Redesigning a minibinder against a HigB family toxin

The target was a HigB family toxin from a type II toxin-antitoxin system of Truepera.

Target sequence: MNVVAPRTLRAFWEKHPHAETPLRDWLKLMQGSSFTNFSKLREVFPSADYVAAQELSIFNIGGNKYRLVTFIRYTSQTVFIKRVMTHAEYTRWNAQRRP

Starting binder sequence: QNELEELLAELFDITYEIARKHSDRFTRQIARIFKEFEELFDEDEGDIRDFLEFMRRVLEAAENTKGPRFSVVTPSGEEYDFDLED

Computed backbone of the complex, before any changes:
């Protein structure tokens, strides 16, 4: 899949050095994959979540340490990176969303 | 670095808007332009601002165009052609 704006990953791991290796591993795996839908994506990323209201796909990075928020358009095989968060940041972000 | 994060967040918002509302062809054109940006520009915030302004103009043109095709000119005078239909 084509990953757009990977600079967002670099900006994050420059401030969070332990995030670099797992984010690079995620990037390599995504670039080498051709998922047709979220169900196929979850076969490779079992812990991935989908936020239907915003059409966002959320990945666990480095175990439980980081969350990577993306938008994926399967028909164009393109992934857009929204942001990377620490687990604490994600918990606050997620709590601000209405259930 | 805070300014860089803000610029990258704004770029996401523009591309997210395009990718949700428009064709696969237009989405792939945007993705290709991003790849060219990353190959041509270093991490200079001025280059990222210029690209952000260009992307804002692309989104505005896509929303205001009467036909499926339109063009946007960069600040350096380079013209990019877009097609909203597959």
């Amino acid at each position: 899949m084509n990953v757009v704006a990977p600079r967002t990953l670099r900006a994050f791991w420059e401030k969070h050095p332990h995030a670099e290796t797992p984010l690079r591993d995620w990037l390599k795996l995504m670039q080498g994959s051709s998922f047709t839908n979220f169900s196929k994506l979850r076969e490779v990323f079992p812990s991935a979540d989908y936020v239907a209201a915003q059409e966002l796909s959320i990945f666990n990075i480095g175990g439980n340490k980081y969350r990577l928020v993306t938008f994926i358009r399967y028909t164009s095989q393109t992934v857009f990176i929204k942001r990377v968060m620490t687990h604490a940041e994600y918990t606050r972000w997620n709590a601000q969303r209405r259930p | 670095q805070n300014e860089l994060e803000e610029l990258l967040a704004e770029l996401f918002d523009i591309t997210y808007e395009i990718a949700r509302k428009h064709s696969d062809r237009f989405t792939r054109q945007i993705a290709r332009i991003f790849k060219e940006f990353e190959e041509l520009f270093d991490e200079d915030e001025g280059d990222i601002r210029d690209f952000l302004e260009f992307m804002r103009r692309v989104l505005e043109a896509a929303e205001n165009t009467k036909g499926p095709r339109f063009s946007v000119v960069t600040p350096s005078g380079e013209e990019y052609d877009f097609d909203l239909e597959d």

Every structure and binding outcome here was predicted by computer, and none was measured.

Carrying leucine in place of Ala19 and tyrosine in place of Phe34, the binder of round one was probably weaker than the parent sequence, the best design so far. Ala19, in the binder's first helix, had rested on the target's Phe71 and Phe80, while Phe34, in its second helix, lay against the target's Val4 and Ala5. Both replacements added bulk, but the variant could not be placed reliably on the target, and neither could be singled out.

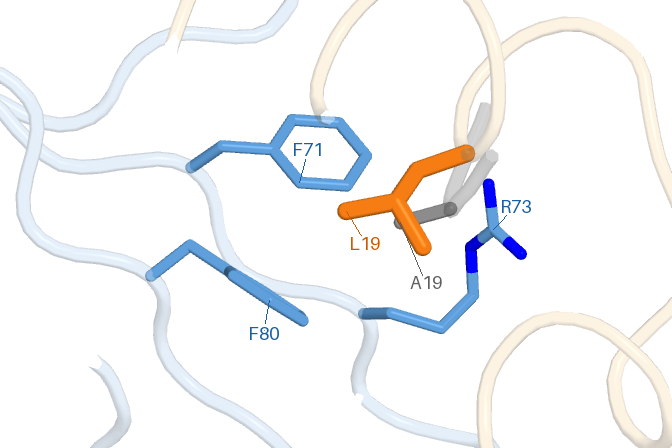
Leucine in place of Ala19, near the target's Phe71, Arg73 and Phe80, with the old side chain gray, the new one orange and target residues blue. Only one of the repeated predictions is pictured each time, with dashes for its possible hydrogen bonds; a bond that most other predictions lack is treated as absent in the text.

In round two, introducing proline in place of Ile18 sharply decreased the predicted affinity. Ile18 had only grazed the target's Arg73, yet the variant had no dependable bound structure. Proline cannot donate the backbone hydrogen bond a helix needs, so it likely disrupted the first helix.

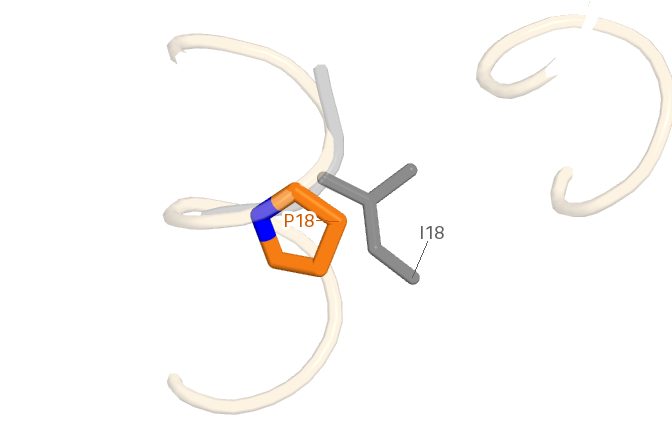
Proline in place of Ile18, with no target residue near enough to be drawn.

Round three, isoleucine in place of Glu38, probably gave a much worse binder. The glutamate, in the second helix, had lain against the target's Pro6, and without it the binding arrangement became uncertain. That modest contact hardly explained the loss, though a branched hydrocarbon may have been a poor match for the target's nearby Arg7.

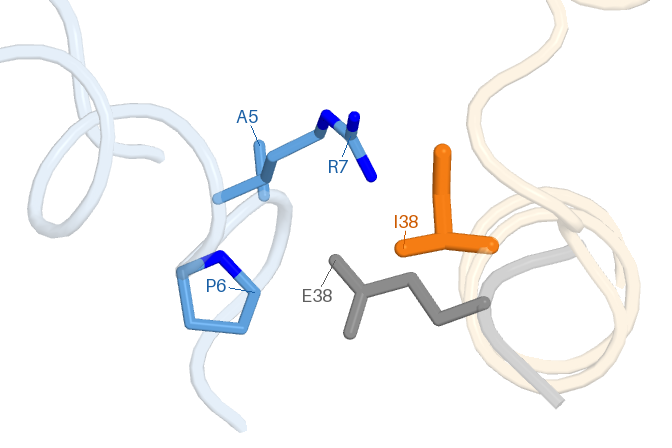
Isoleucine in place of Glu38, beside the target's Ala5, Pro6 and Arg7.

In round four, the predicted effect of asparagine in place of Phe12 was strongly positive. From the first helix, the phenylalanine had touched the target's Phe71, Phe80, Ile81 and Lys82. Asparagine gave up the aromatic contacts, kept the others, and hydrogen bonded to the target's Thr8 and the backbone of Ile81. The binder's Asp13 also gained salt bridges to Lys82 and Arg83, and its Asn2 a hydrogen bond to Lys15, although its Thr27 lost one to Arg73. A small amide apparently satisfied polar groups that a ring could only cover. This variant became the parent sequence.

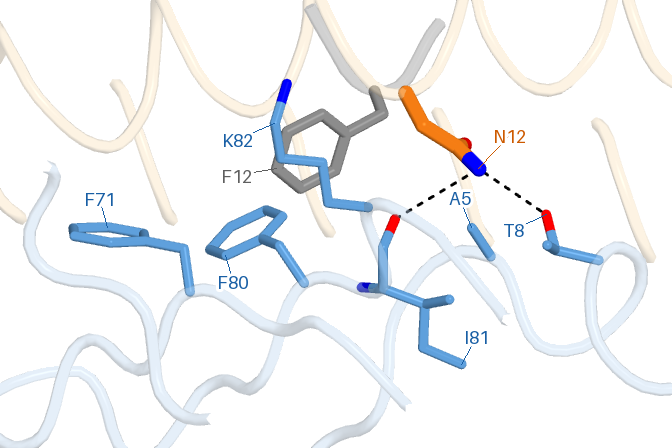
Asparagine in place of Phe12, among the target's Thr8, Phe71, Phe80, Ile81 and Lys82.

When round five put arginine in place of Tyr16 and tryptophan in place of Glu38, binding was expected to weaken greatly. Tyr16 had packed against the target's Leu56, Phe71 and Lys82 and hydrogen bonded to the backbone of Gln54, while Glu38 had touched Ala5 and Pro6. No trustworthy complex emerged. Either a positive charge near the target's Lys82 or a bulky ring near its Pro6 could have been responsible.

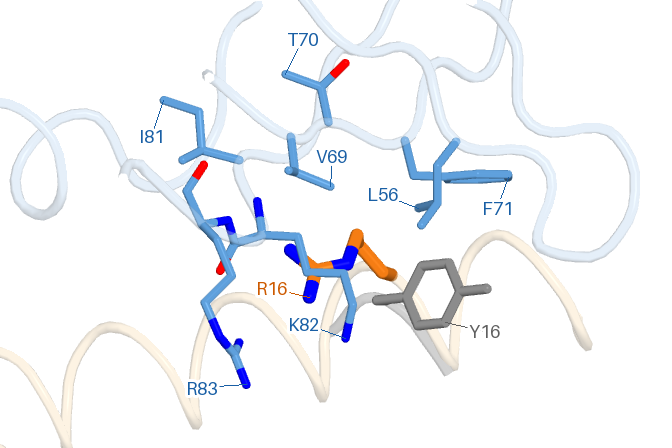
Arginine in place of Tyr16, laid onto the earlier design's pose, near the target's Leu56, Phe71, Lys82 and Arg83.

Put simply, glutamate in place of Ala19 and tyrosine in place of Phe41 made the round six binder stick far less tightly in the model. Glu19 kept contact with the target's Phe71 but lost Phe80. Tyr41, in a loop, retained the backbone hydrogen bond to the target's Arg7. A charge against an aromatic patch seemed the likelier problem, although the replacements were not tested apart.

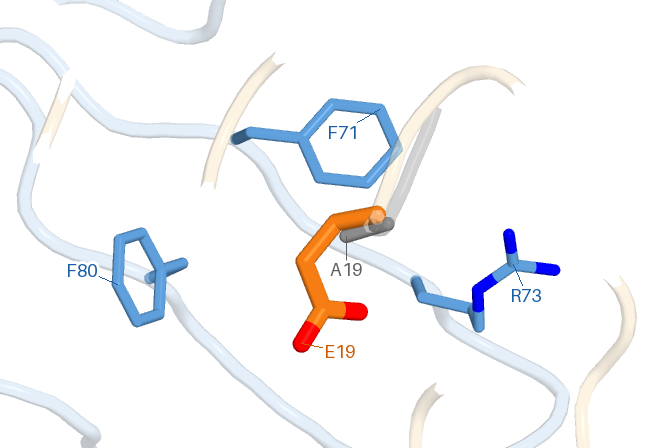
Glutamate in place of Ala19, by the target's Phe71, Arg73 and Phe80.

With lysine in place of Arg20 and glycine in place of Phe34, the round seven binder was probably weaker than the parent sequence. Lysine still touched the target's Glu55 and Phe71, but lacked arginine's salt bridge to Glu55 and hydrogen bond to the Ala53 backbone. Glycine left the target's Val4 and Ala5 without their partner and may have loosened the helix. Either loss could have mattered.

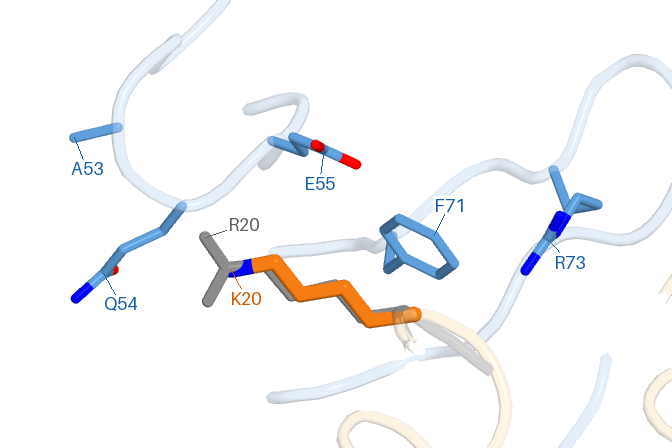
Lysine in place of Arg20, near the target's Ala53, Gln54, Glu55 and Phe71.

Introducing valine in place of Ala19 and threonine in place of Glu43 increased the predicted affinity in round eight. Valine preserved alanine's packing on the target's Phe71 and Phe80 and its backbone hydrogen bond to Arg73, perhaps filling the space better without the length of leucine or the charge of glutamate. Threonine, in the loop, removed a negative charge close to the target's Glu14. Meanwhile the binder's Arg20 lost its salt bridge to Glu55. The credit could not be divided, and both replacements entered the parent sequence.

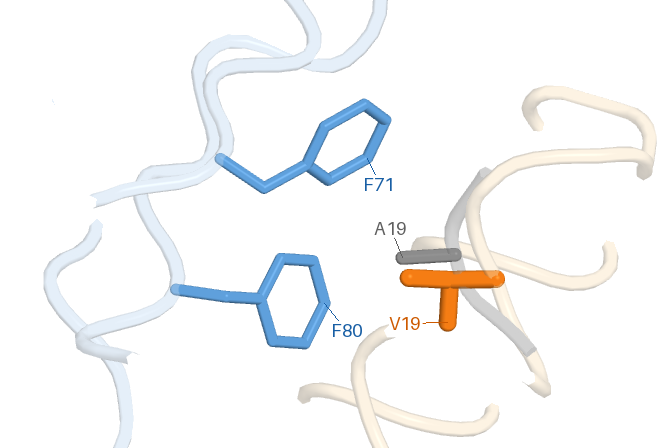
Valine in place of Ala19, with the target's Phe71 and Phe80.

Round nine, phenylalanine in place of Arg20, was probably a neutral change, and it was not kept. The ring maintained contact with the target's Phe71 and reached Gln54 and Glu55, while a backbone hydrogen bond to Arg73 disappeared. In this setting, the position did not seem to need a charge.

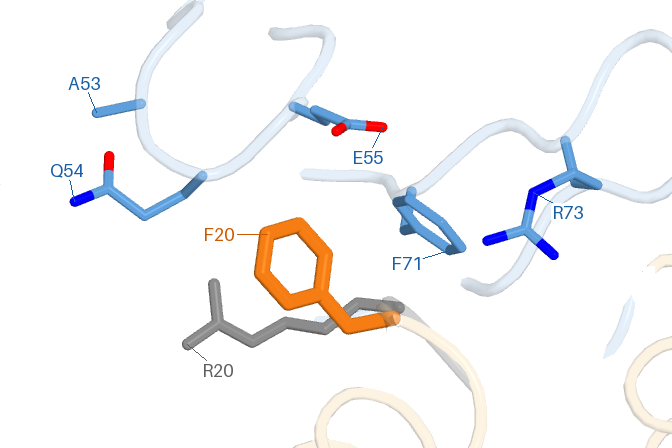
Phenylalanine in place of Arg20, near the target's Gln54, Glu55, Phe71 and Arg73.

The computed effect of glycine in place of Thr15, in round ten, was strongly negative. Threonine had packed from the first helix onto the target's Phe80, whereas glycine made no lasting contact. The binder's Ala31 also left that ring, and Ile30 moved onto it. Lost packing and a more flexible helix were both plausible causes.

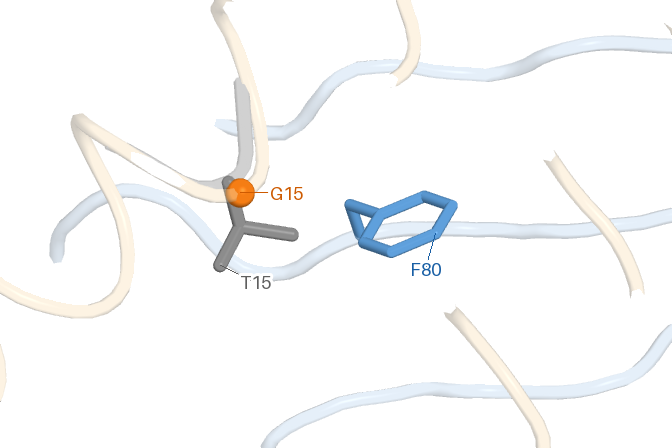
Glycine in place of Thr15, with the target's Phe80.

With glutamate in place of Asp42 in round eleven, binding was expected to persist essentially unchanged. Either acid merely brushed the target's Arg7 from the binder's loop, so the extra length had little to offer. The parent sequence stayed as it was.

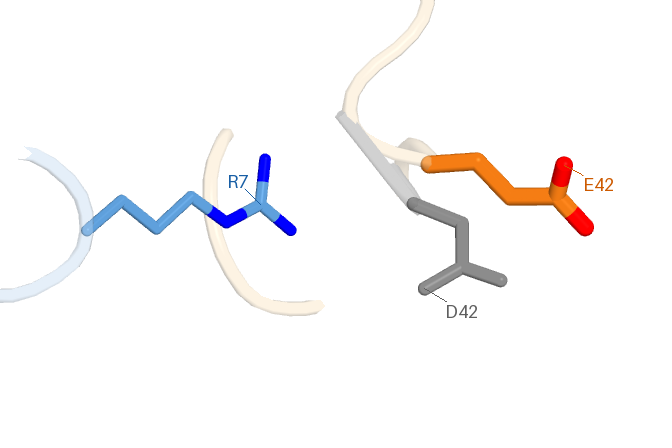
Glutamate in place of Asp42, near the target's Arg7.

In round twelve, glutamine in place of Glu38 together with glutamate in place of Asp42 made the binder stick less tightly, according to the prediction. Glu38 had been hydrogen bonding to the backbone of the target's Ala5 and, through its own backbone, to Arg7. Glutamine kept only the packing on Pro6, and Glu42 just skimmed the target's Arg10. Since Glu42 alone had been neutral, the loss pointed to position 38, where even a similarly shaped amide apparently could not stand in for the acid.

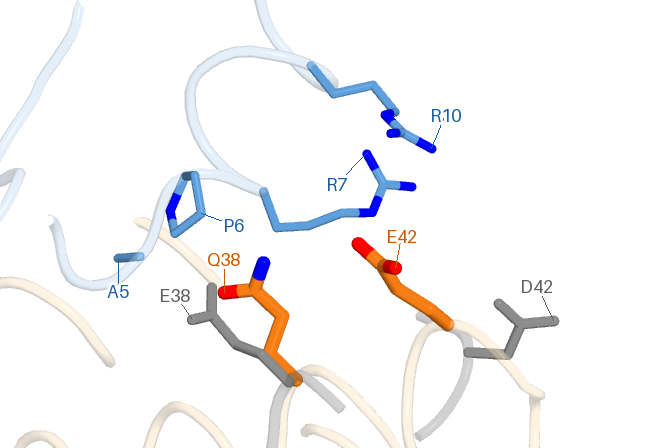
Glutamine in place of Glu38 and glutamate in place of Asp42, with the target's Ala5, Pro6, Arg7 and Arg10.

Carrying methionine in place of Leu8 and threonine in place of Asp24, the round thirteen binder was probably no different in strength from the parent sequence. Methionine lay against the target's Arg7 as leucine had. Threonine, early in the second helix, gave up the salt bridge to the target's Arg73 but kept the hydrogen bond to Thr75 and added contacts with Ser76. These may have balanced out, and neither replacement was retained.

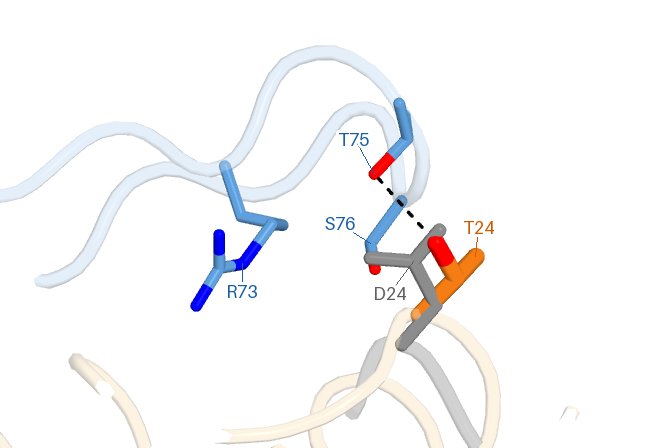
Threonine in place of Asp24, beside the target's Arg73, Thr75 and Ser76.

In round fourteen, introducing histidine in place of Thr15 and serine in place of Glu38 greatly decreased the modelled affinity. Histidine kept the target's Phe80 and reached Val4, but serine lost the hydrogen bonds to Ala5 and Arg7. The binder's Asn12 also slipped off Ile81, and its Phe34 off Ala5. The shortened side chain at 38, crowding at 15, or both could have been at fault.

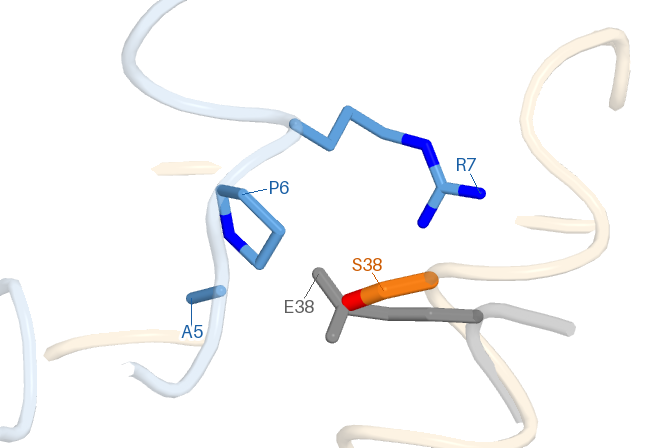
Serine in place of Glu38, by the target's Ala5, Pro6 and Arg7.

Methionine in place of Leu4, in round fifteen, probably made no difference to binding and was set aside. Leucine had scarcely reached the target's Ala11, and methionine made no consistent contact, as might be expected at the edge of an interface.

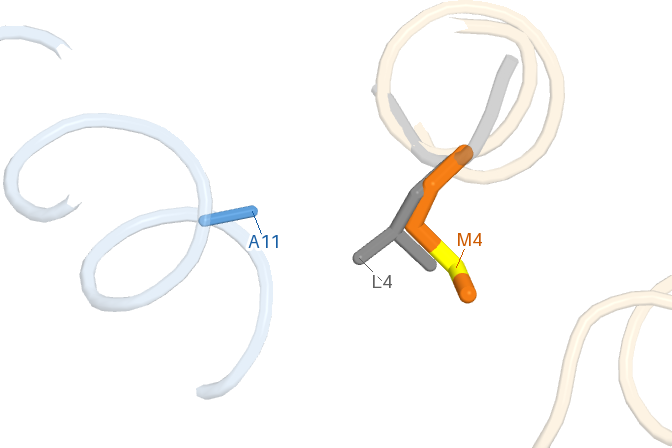
Methionine in place of Leu4, with the target's Ala11.

In round sixteen, the predicted effect of methionine in place of Ala9 and lysine in place of Glu38 was negative. Methionine gained packing against the target's Arg83, but lysine held none of glutamate's contacts with Ala5, Pro6 and Arg7. Repulsion from the target's Arg7 was a reasonable explanation, though the pairing left it unproven.

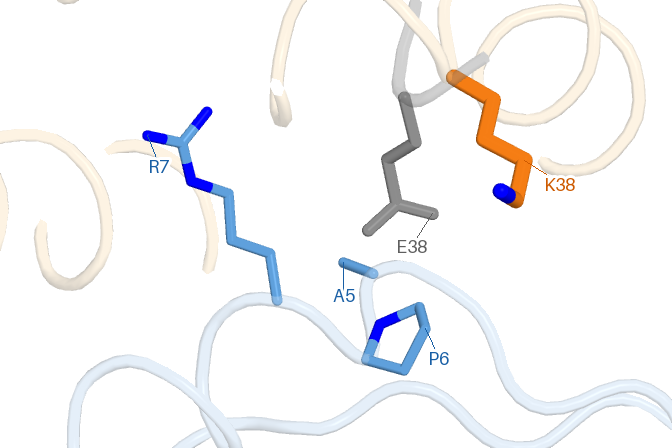
Lysine in place of Glu38, near the target's Ala5, Pro6 and Arg7.

When round seventeen put valine in place of Asn12, binding was expected to weaken sharply. Valine still touched the target's Lys82, but lost the packing on Ile81 and could not hydrogen bond to Thr8 or the Ile81 backbone. Asparagine had now outperformed both a large and a small hydrophobic residue, suggesting that its polar group mattered and smaller size was not enough.

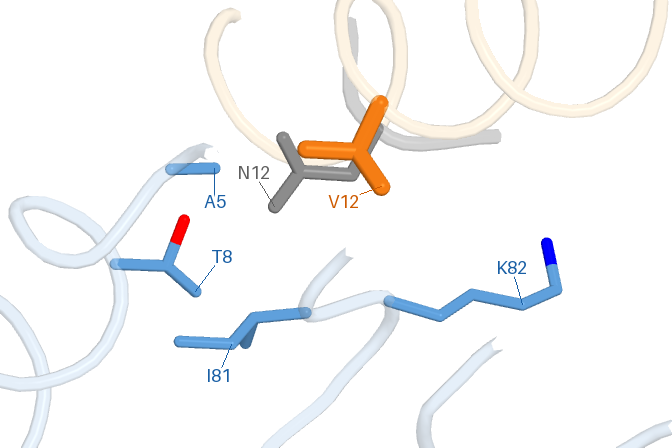
Valine in place of Asn12, among the target's Ala5, Thr8, Ile81 and Lys82.

In round eighteen, valine in place of Leu8 and valine in place of Glu38 made the binder stick much less tightly in the model. Val8 lost leucine's packing on the target's Arg7, and Val38 barely reached that arginine, giving up Ala5 and Pro6. Both were shorter and less suited to a helix, and either could have contributed, though Val38 echoed the earlier result with isoleucine.

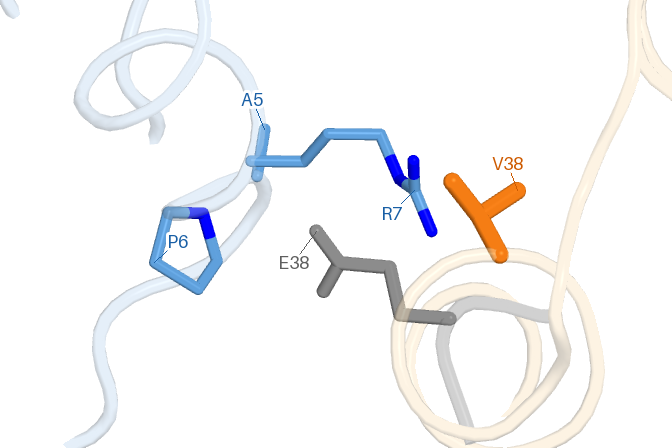
Valine in place of Glu38, with the target's Ala5, Pro6 and Arg7.

Carrying valine in place of Thr27 and asparagine in place of Lys35, the round nineteen binder was probably stronger than the parent sequence. Valine lost threonine's hydrogen bond to the target's Arg73 but kept the packing on Arg73 and Phe80, where a nonpolar group may have fitted better. Asn35 preserved lysine's hydrogen bond to the target's Asn2. The binder's Glu38 exchanged its bond to the Ala5 backbone for one to the Arg7 backbone, and its Leu4 settled against Ala11. The replacements were kept together, their separate shares unknown.

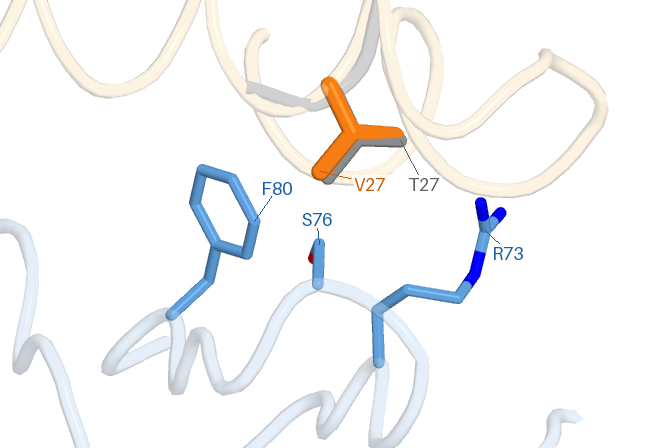
Valine in place of Thr27, by the target's Arg73, Ser76 and Phe80.

That variant was the best overall, with a confidently modelled interface and far better predicted binding than the start. It carried Asn12, Val19, Val27, Asn35 and Thr43.

Final binder sequence: QNELEELLAELNDITYEIVRKHSDRFVRQIARIFNEFEELFDTDEGDIRDFLEFMRRVLEAAENTKGPRFSVVTPSGEEYDFDLED

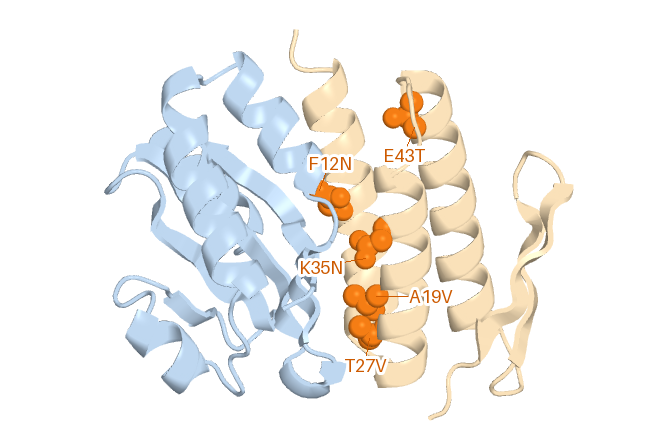
The whole final complex, with the target pale blue, the binder pale orange and side chains that differ from the start as orange spheres.

The predictions favored a binder that covered the target's Phe71 and Phe80 with compact, uncharged side chains, namely Thr15, Val19, Val27 and Ala31, alongside the ring of Tyr16, while Phe34 covered the target's Val4 and Ala5. The clearest preferences were polar. Position 12 wanted asparagine, bonding to the target's Thr8 and Ile81 backbone, with the binder's Asp13 next door to meet Lys82 and Arg83. Position 38 wanted glutamate, which ended up in a salt bridge with the target's Arg7, and every variant lacking it was predicted to bind worse. Positions 4, 8, 20, 24 and 42 each tolerated a replacement.

The predictions argued against hydrophobic residues at 12 or 38, proline at 18 and glycine at 15. Less certainly, since the evidence came from paired replacements, they also disfavored a long or charged side chain at 19, loss of the rings at 16 and 34, and an acid at 43 near the target's Glu14.